The starting design is a helical minibinder of 65 residues that rests against the ribosomal silencing factor RsfS from Ignavibacteriota.

Target sequence: MAVTVKKPRTVKGFATLCAQLAAEKLAENIQILDLTKIESAPADYFVICTCQSDTQVRAVAGIVEQGGKEAGSGIPRSEGWDSQWIIIDFFDVVVHIMHHEARDFYKLEKMWSDAEFSILNENSNVVPLKAPTKNSKKSVEIVPEKE

Starting binder sequence: MAELYEQMMYGREAPEALAYLFKKYLRRAGISEYEEKIREYLEEAKKKGREDVVEILEEILEEIR

Modelled complex:
């Protein structure tokens, strides 16, 4: 319930909220892809996460859908509720909840390898995943972030 | 676009999420601009007996009307 009382002010904040909701249902390997610099991308952000069972896929999708609606997104479109890959479309943010077999088979993130990749760490903080130019100067501000 | 189409053809059945994503991509990119390529994909899907992909592509082409 805590995440449902705070409305994100930015699209990136909304994507972060979706990732945090997925983590509450123990989704793993949660990646946030910033697609905003990619022409004709289907959304501004993808959130991609991994589940270990079909039941978990639906549970994660349910909390993400409900949490996004409570955060003010309106009613999203969704597909795949009886499969290993559920997509929830909040228009500017698209969330992919995938069984680990589907995640490994389709390798969805490879299709947008030009995106800026981040992950949600154990403390629900978004940190860069893809090592762009190595912002060694910038890592000073979050040196103890490694928990 | 070509990567999404290939992924739909790669397995034995296109996942609903993948079909949705393909359609969303084309709506943002402009379906009419890619009509010729979409019809090429349609012919290939028909030849390979992929009725699931044929249905997806025909639905997309109907939106041009």
């Amino acid at each position: 319930m805590a995440v449902t009382v705070k409305k994100p002010r930015t699209v990136k904040g909304f994507a972060t909220l979706c990732a945090q909701l997925a983590a509450e249902k123990l989704a793993e390997n949660i990646q946030i892809l910033d697609l905003t610099k990619i022409e004709s991308a289907p959304a501004d952000y993808f959130v991609i996460c991994t589940c270990q069972s079909d039941t978990q896929v639906r549970a994660v999708a349910g909390i993400v859908e409900q949490g996004g609606k409570e955060a003010g997104s309106g009613i999203p479109r969704s597909e795949g509720w009886d499969s290993q890959w559920i997509i929830i479309d909040f228009f500017d943010v698209v969330v992919h909840i995938m069984h680990h077999e589907a995640r490994d088979f389709y390798k969805l993130e490879k299709m947008w390898s030009d995106a800026e990749f981040s992950i949600l760490n154990e403390n629900s903080n978004v940190v860069p995943l893809k090592a762009p130019t190595k912002n060694s100067k910038k890592s000073v501000e979050i040196v103890p972030e490694k928990e | 676009m070509a990567e999404l189409y290939e992924q739909m053809m790669y397995g034995r059945e296109a996942p609903e999420a993948l079909a949705y994503l393909f359609k969303k991509y084309l709506r943002r990119a402009g379906i009419s601009e890619y009509e010729e390529k979409i019809r090429e994909y349609l012919e290939e899907a028909k030849k390979k007996g992929r009725e699931d992909v044929v249905e997806i592509l025909e639905e997309i082409l109907e939106e041009i009307r």

The binder's first helix leans on target Met111, and the following loop sets Pro15 against target Trp85 and Tyr106. Its second helix crosses the target's strands and reaches the loop around target Pro42.

All structures and outcomes here are predicted by a model, and none has been tested experimentally. Each mutant is built on and compared with the baseline, the best design so far.

What happens with L18Q and A29H? The pair is predicted to impair binding. Binder Leu18 packs against target Trp85 and Tyr106, whereas glutamine keeps only Trp85, and a polar amide probably suits this aromatic patch less well. Binder His29 rests on target Ser40, which alanine only grazes.

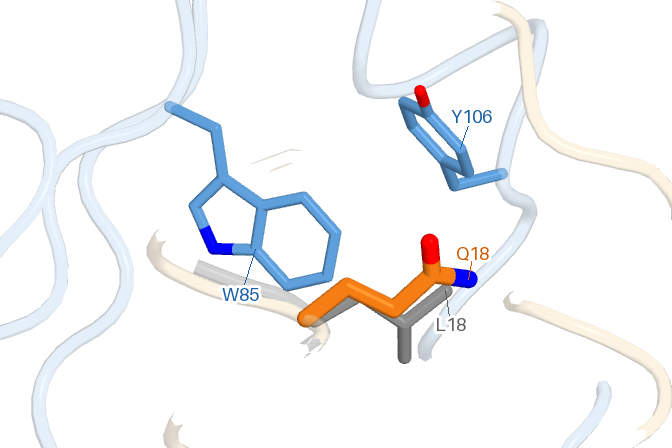
L18Q beside target Trp85 and Tyr106, with the old binder overlaid on the new pose, the old side chain gray, the new one orange and target residues blue. Only one of the repeated predictions is pictured each time, with dashes for its possible hydrogen bonds; the text follows the consensus of the predictions, so the two can differ.

How does a mutant with Y10L and Y20W fare? Predicted binding is essentially unchanged, so the baseline stays. Binder Leu10 still meets target Phe105. Like tyrosine, binder Trp20 covers target Arg77, Glu79 and Ile87 and hydrogen bonds to Asp89, suggesting that either ring can serve.

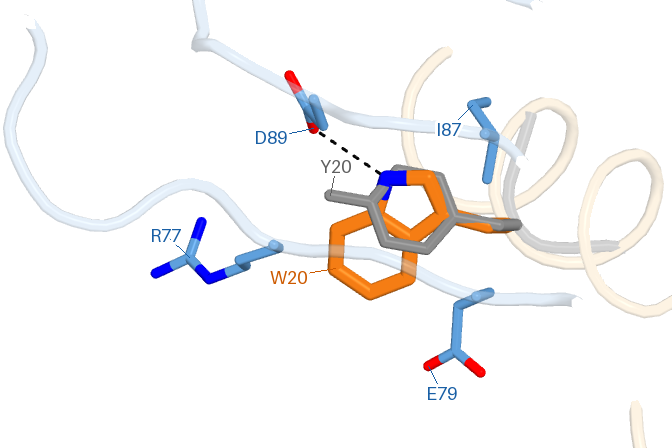
Y20W with target Arg77, Glu79, Ile87 and Asp89.

What do Q7M and E16N do? They are predicted to improve binding, and both enter the baseline. In the first helix, binder Met7 keeps glutamine's contact with target Met111 and adds Tyr106. Binder Asn16 gives up a hydrogen bond to the backbone of target Gly80, but removes a negative charge near target Glu79 and Asp82. Better nonpolar packing, less repulsion or both may be responsible.

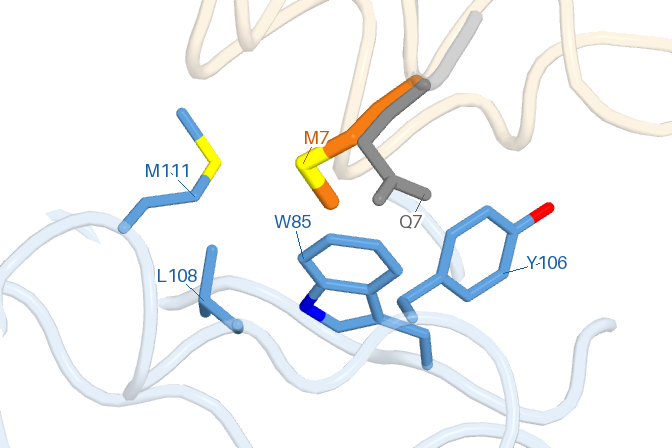
Q7M with target Trp85, Tyr106, Leu108 and Met111.

What about L18F with L21I, both in the second helix? This mutant is predicted to impair binding sharply. Binder Phe18 keeps target Trp85 but trades Tyr106 for Met111, while binder Ile21 keeps target Phe46 and His96 but trades Pro42 for Ile87. Both remain hydrophobic, so shape is the likelier problem.

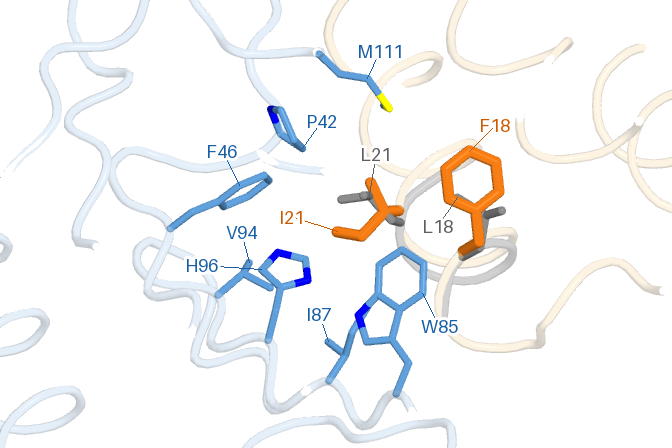
L18F and L21I with target Pro42, Phe46, Trp85, Ile87, His96 and Met111.

How do P15D and R28T compare with the baseline? The model predicts impaired binding. Binder Asp15 replaces proline's packing on target Trp85 and Tyr106 with a hydrogen bond to Tyr106. Late in the second helix, binder Thr28 still touches target Pro42 but loses arginine's salt bridge to Asp44 and hydrogen bonds to the Ala41 and Pro42 backbone.

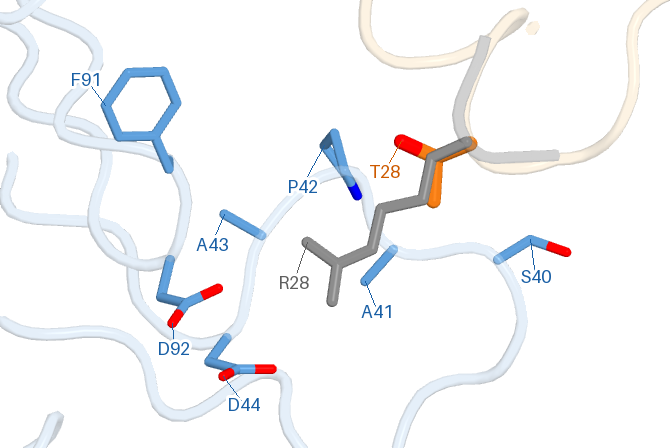
R28T beside the target loop from Ser40 to Asp44.

What follows from P15V and A17V? Binding is predicted to be impaired. Binder Val15 has no steady contact, and binder Ala14 takes over proline's place on target Trp85 and Tyr106. Binder Val17 adds target Glu79 to alanine's contacts with Trp85 and Ile87, yet binder Leu21 slips off target Pro42 and Phe46, hinting at a shifted fit.

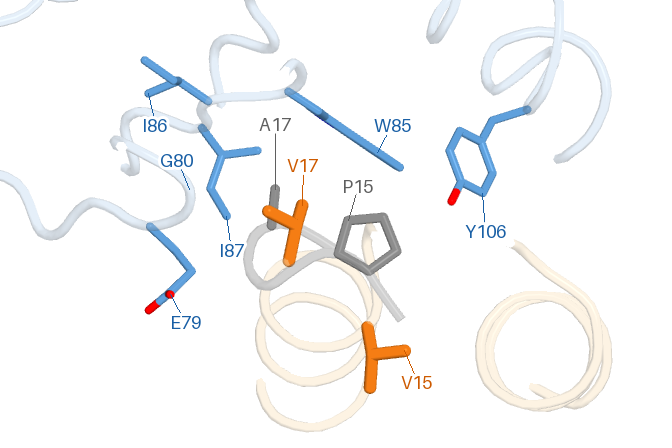
P15V and A17V with target Glu79, Trp85, Ile87 and Tyr106.

What is the effect of K24W and R28Y? These substitutions are predicted to impair binding. Binder Trp24 packs on target Pro42, Ala43, Phe46 and Val94, but loses lysine's salt bridge to Asp89 and its backbone hydrogen bonds. Binder Tyr28 retains only target Pro42. The added bulk apparently fails to repay the lost polar contacts.

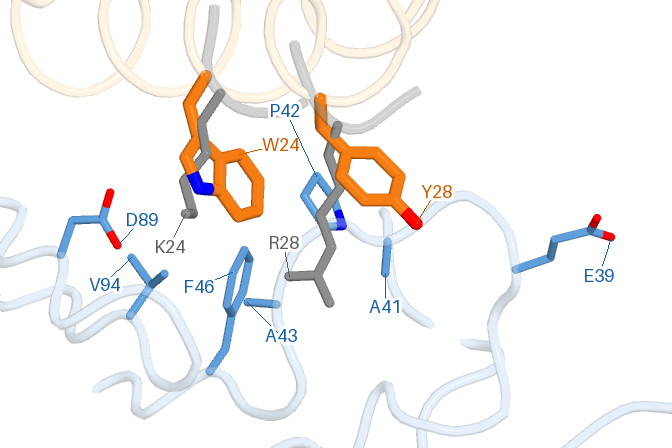
K24W and R28Y with target Pro42, Ala43, Phe46, Asp89 and Val94.

And A17V together with L21V? The prediction is severely impaired binding. In the baseline, binder Ala17 sits on target Trp85 and Ile87, and binder Leu21 on target Pro42, Phe46 and His96. The mutant cannot be placed reliably, so its contacts are unknown. Valine's poor fit to helices may contribute.

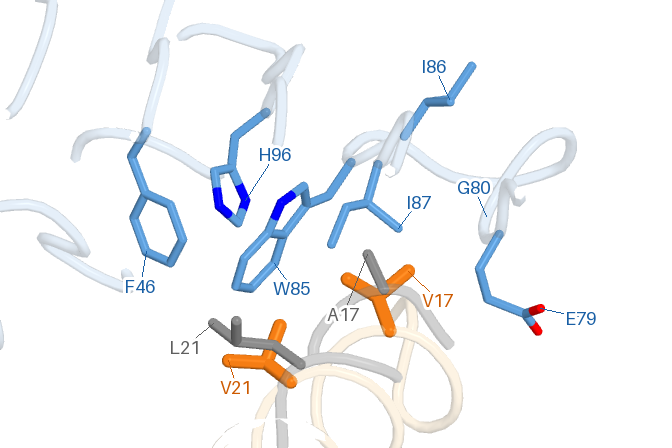
A17V and L21V with target Phe46, Trp85, Ile87 and His96.

Where do M7Y and P15T lead? They are predicted to impair binding greatly. Binder Tyr7 keeps methionine's contacts with target Tyr106 and Met111 and adds a hydrogen bond to the Tyr106 backbone. Binder Thr15, however, only brushes target Trp85 and Tyr106. Losing proline's packing is a plausible cause, though the tyrosine may share responsibility.

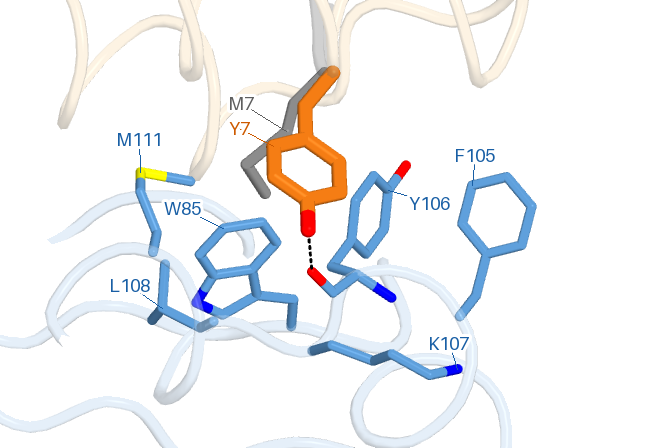
M7Y with target Phe105, Tyr106, Leu108 and Met111.

What comes of E3D and R28H? This pair is predicted to improve binding and is carried forward. Binder Asp3 rests on target Met111, as glutamate does. Binder His28 forgoes the salt bridge to target Asp44, but hydrogen bonds to the backbone of Glu39 and Ala41 and packs along Ser40, Ala41 and Pro42. That close fit to the loop may explain the gain.

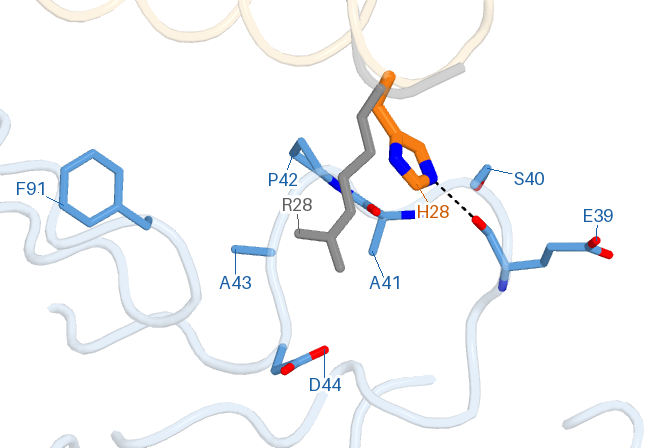
R28H beside the target loop from Glu39 to Asp44.

How do Y10G, E13K and I56V perform? Improved binding is predicted, and all three join the baseline. Binder Gly10 all but abandons tyrosine's contact with target Phe105. Binder residue 13 only grazes target Tyr106 in either form, and residue 56, in the fourth helix, has no steady target contact. These contacts do not explain the gain.

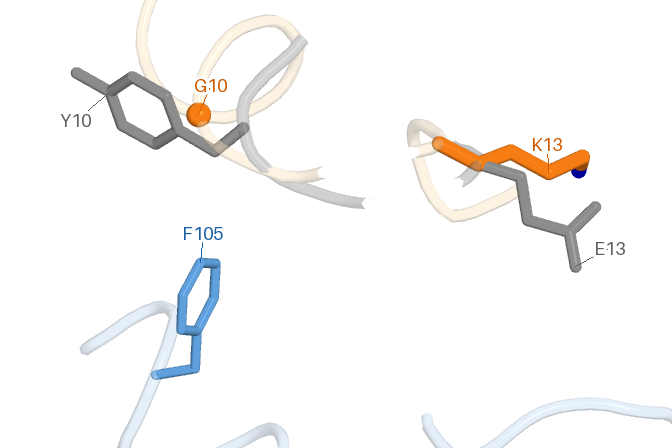
Y10G and E13K with target Phe105.

What does L21M with Y34F bring? It is predicted to impair binding heavily, and the model finds no trustworthy placement. Binder Leu21 normally packs on target Phe46 and His96, while binder Tyr34 lies in a loop without steady target contact. Suspicion falls on the longer, more flexible methionine, although an effect of Phe34 on the fold is possible.

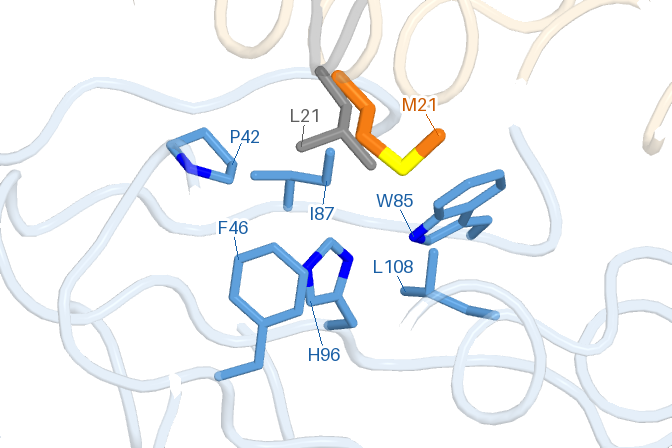
L21M with target Pro42, Phe46, Ile87 and His96.

What about K24A and Y25F? Together they are predicted to impair binding. Binder Ala24 loses the salt bridge to target Asp89 and the packing on Val94, and scarcely reaches Pro42. Binder Phe25 keeps target Ser40 but loses tyrosine's contact with Trp112. Either loss could matter.

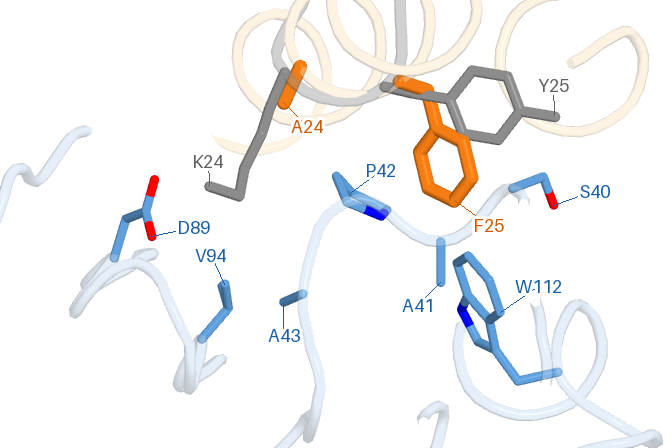
K24A and Y25F with target Ser40, Pro42, Asp89, Val94 and Trp112.

How does the binder respond to L4F and L18F? Predicted binding is greatly impaired. Binder Phe4 stays on target Met111, but neighboring binder Asp3 loses it. Binder Phe18 keeps target Trp85 and again misses Tyr106. Both mutants containing L18F fare poorly, suggesting that leucine fits better, though neither tests it alone.

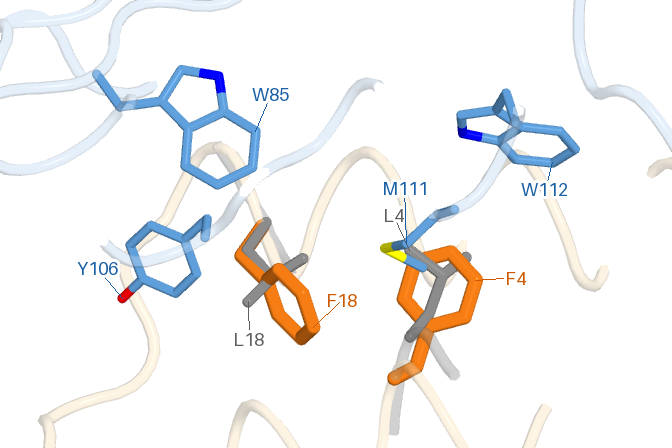
L4F and L18F with target Trp85, Tyr106, Met111 and Trp112.

What results from D3N and P15L? The model expects them to impair binding markedly. Binder Asn3 still meets target Met111, though binder Met7 no longer does. Binder Leu15 makes no steady contact, leaving target Trp85 and Tyr106 to binder Ala14. Proline's rigid ring probably shapes this loop in a way that hydrophobicity alone cannot.

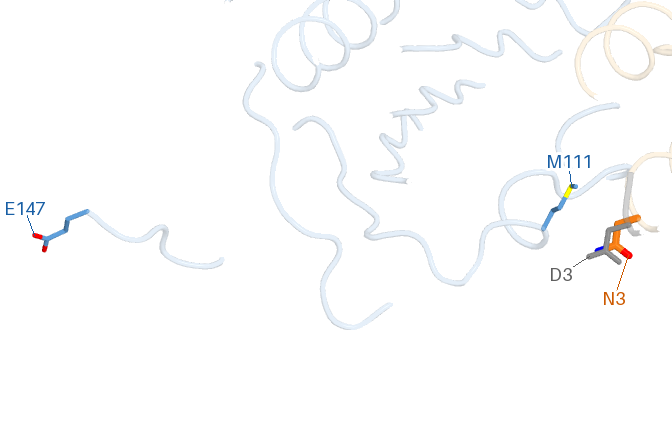
D3N with target Met111 and Glu147.

What happens when M7Q, G10Y and H28R restore starting residues? The reversal is predicted to impair binding. Binder Gln7 keeps target Tyr106 and Met111, and binder Tyr10 regains target Phe105. Binder Arg28 recovers the salt bridge to target Asp44 but loses histidine's hydrogen bonds to the Glu39 and Ala41 backbone. This fits a preference for histidine without isolating it.

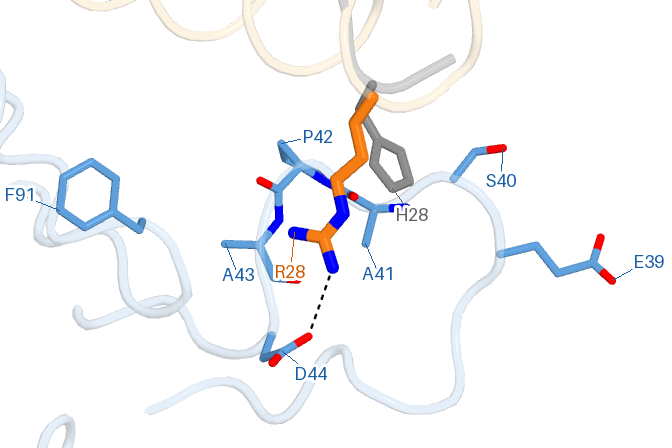
H28R beside the target loop from Glu39 to Asp44.

What do S32P and Y34N change? They are predicted to improve binding and become part of the baseline. Neither binder loop position touches the target steadily, before or after. The contacts offer no explanation, though proline and asparagine may favor the turn between helices.

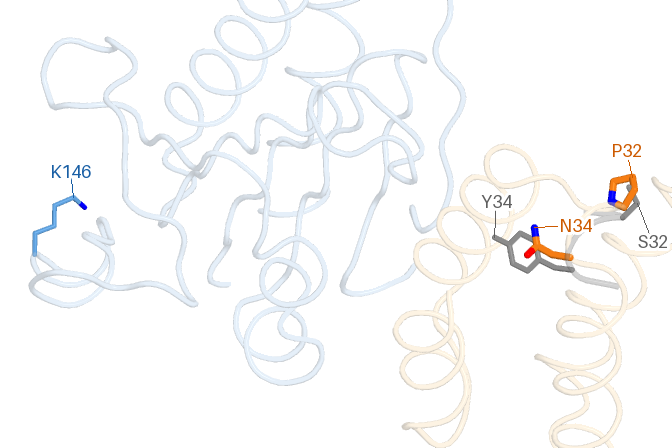
S32P and Y34N with target Lys146.

This last mutant is the best overall, carrying E3D, Q7M, Y10G, E13K, E16N, R28H, S32P, Y34N and I56V. It is predicted to bind far better than the starting design, with a confidently modelled interface.

Final binder sequence: MADLYEMMMGGRKAPNALAYLFKKYLRHAGIPENEEKIREYLEEAKKKGREDVVEVLEEILEEIR

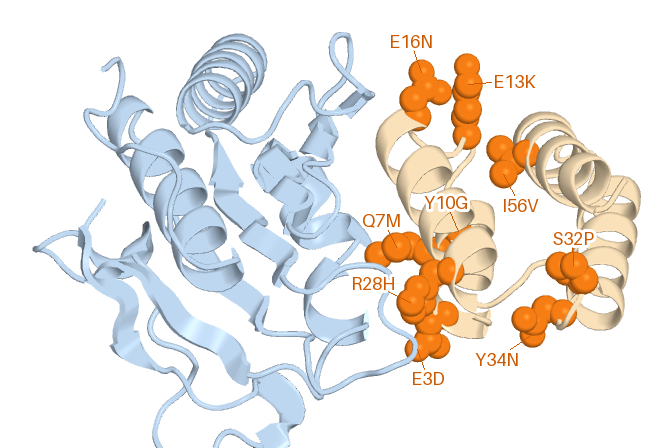
The whole final complex, with the target pale blue, the binder pale orange and side chains that differ from the start as orange spheres.

The predictions favor a closely fitted nonpolar core. Binder Pro15 and Leu18 lie on target Trp85 and Tyr106, small Ala17 on Trp85 and Ile87, and Leu21 on Phe46 and His96. Binder Asp3, Leu4 and Met7 gather around target Met111, with the methionine also reaching Tyr106.

Beside that core, they favor side chains that both pack and form polar bonds: tyrosine or tryptophan at binder position 20 and lysine at 24 for target Asp89, and histidine at 28 for the backbone of target Glu39 and Ala41. Binder Tyr25 adds packing on target Ser40 and Trp112, and a neutral residue at 16 probably suits the acidic patch nearby.

The changes to avoid, on these predictions, are replacing binder Pro15, Leu18 or Leu21, even with other hydrophobic residues, enlarging Ala17 to valine, and giving up Lys24. Because the substitutions always come in groups, each individual preference remains an inference.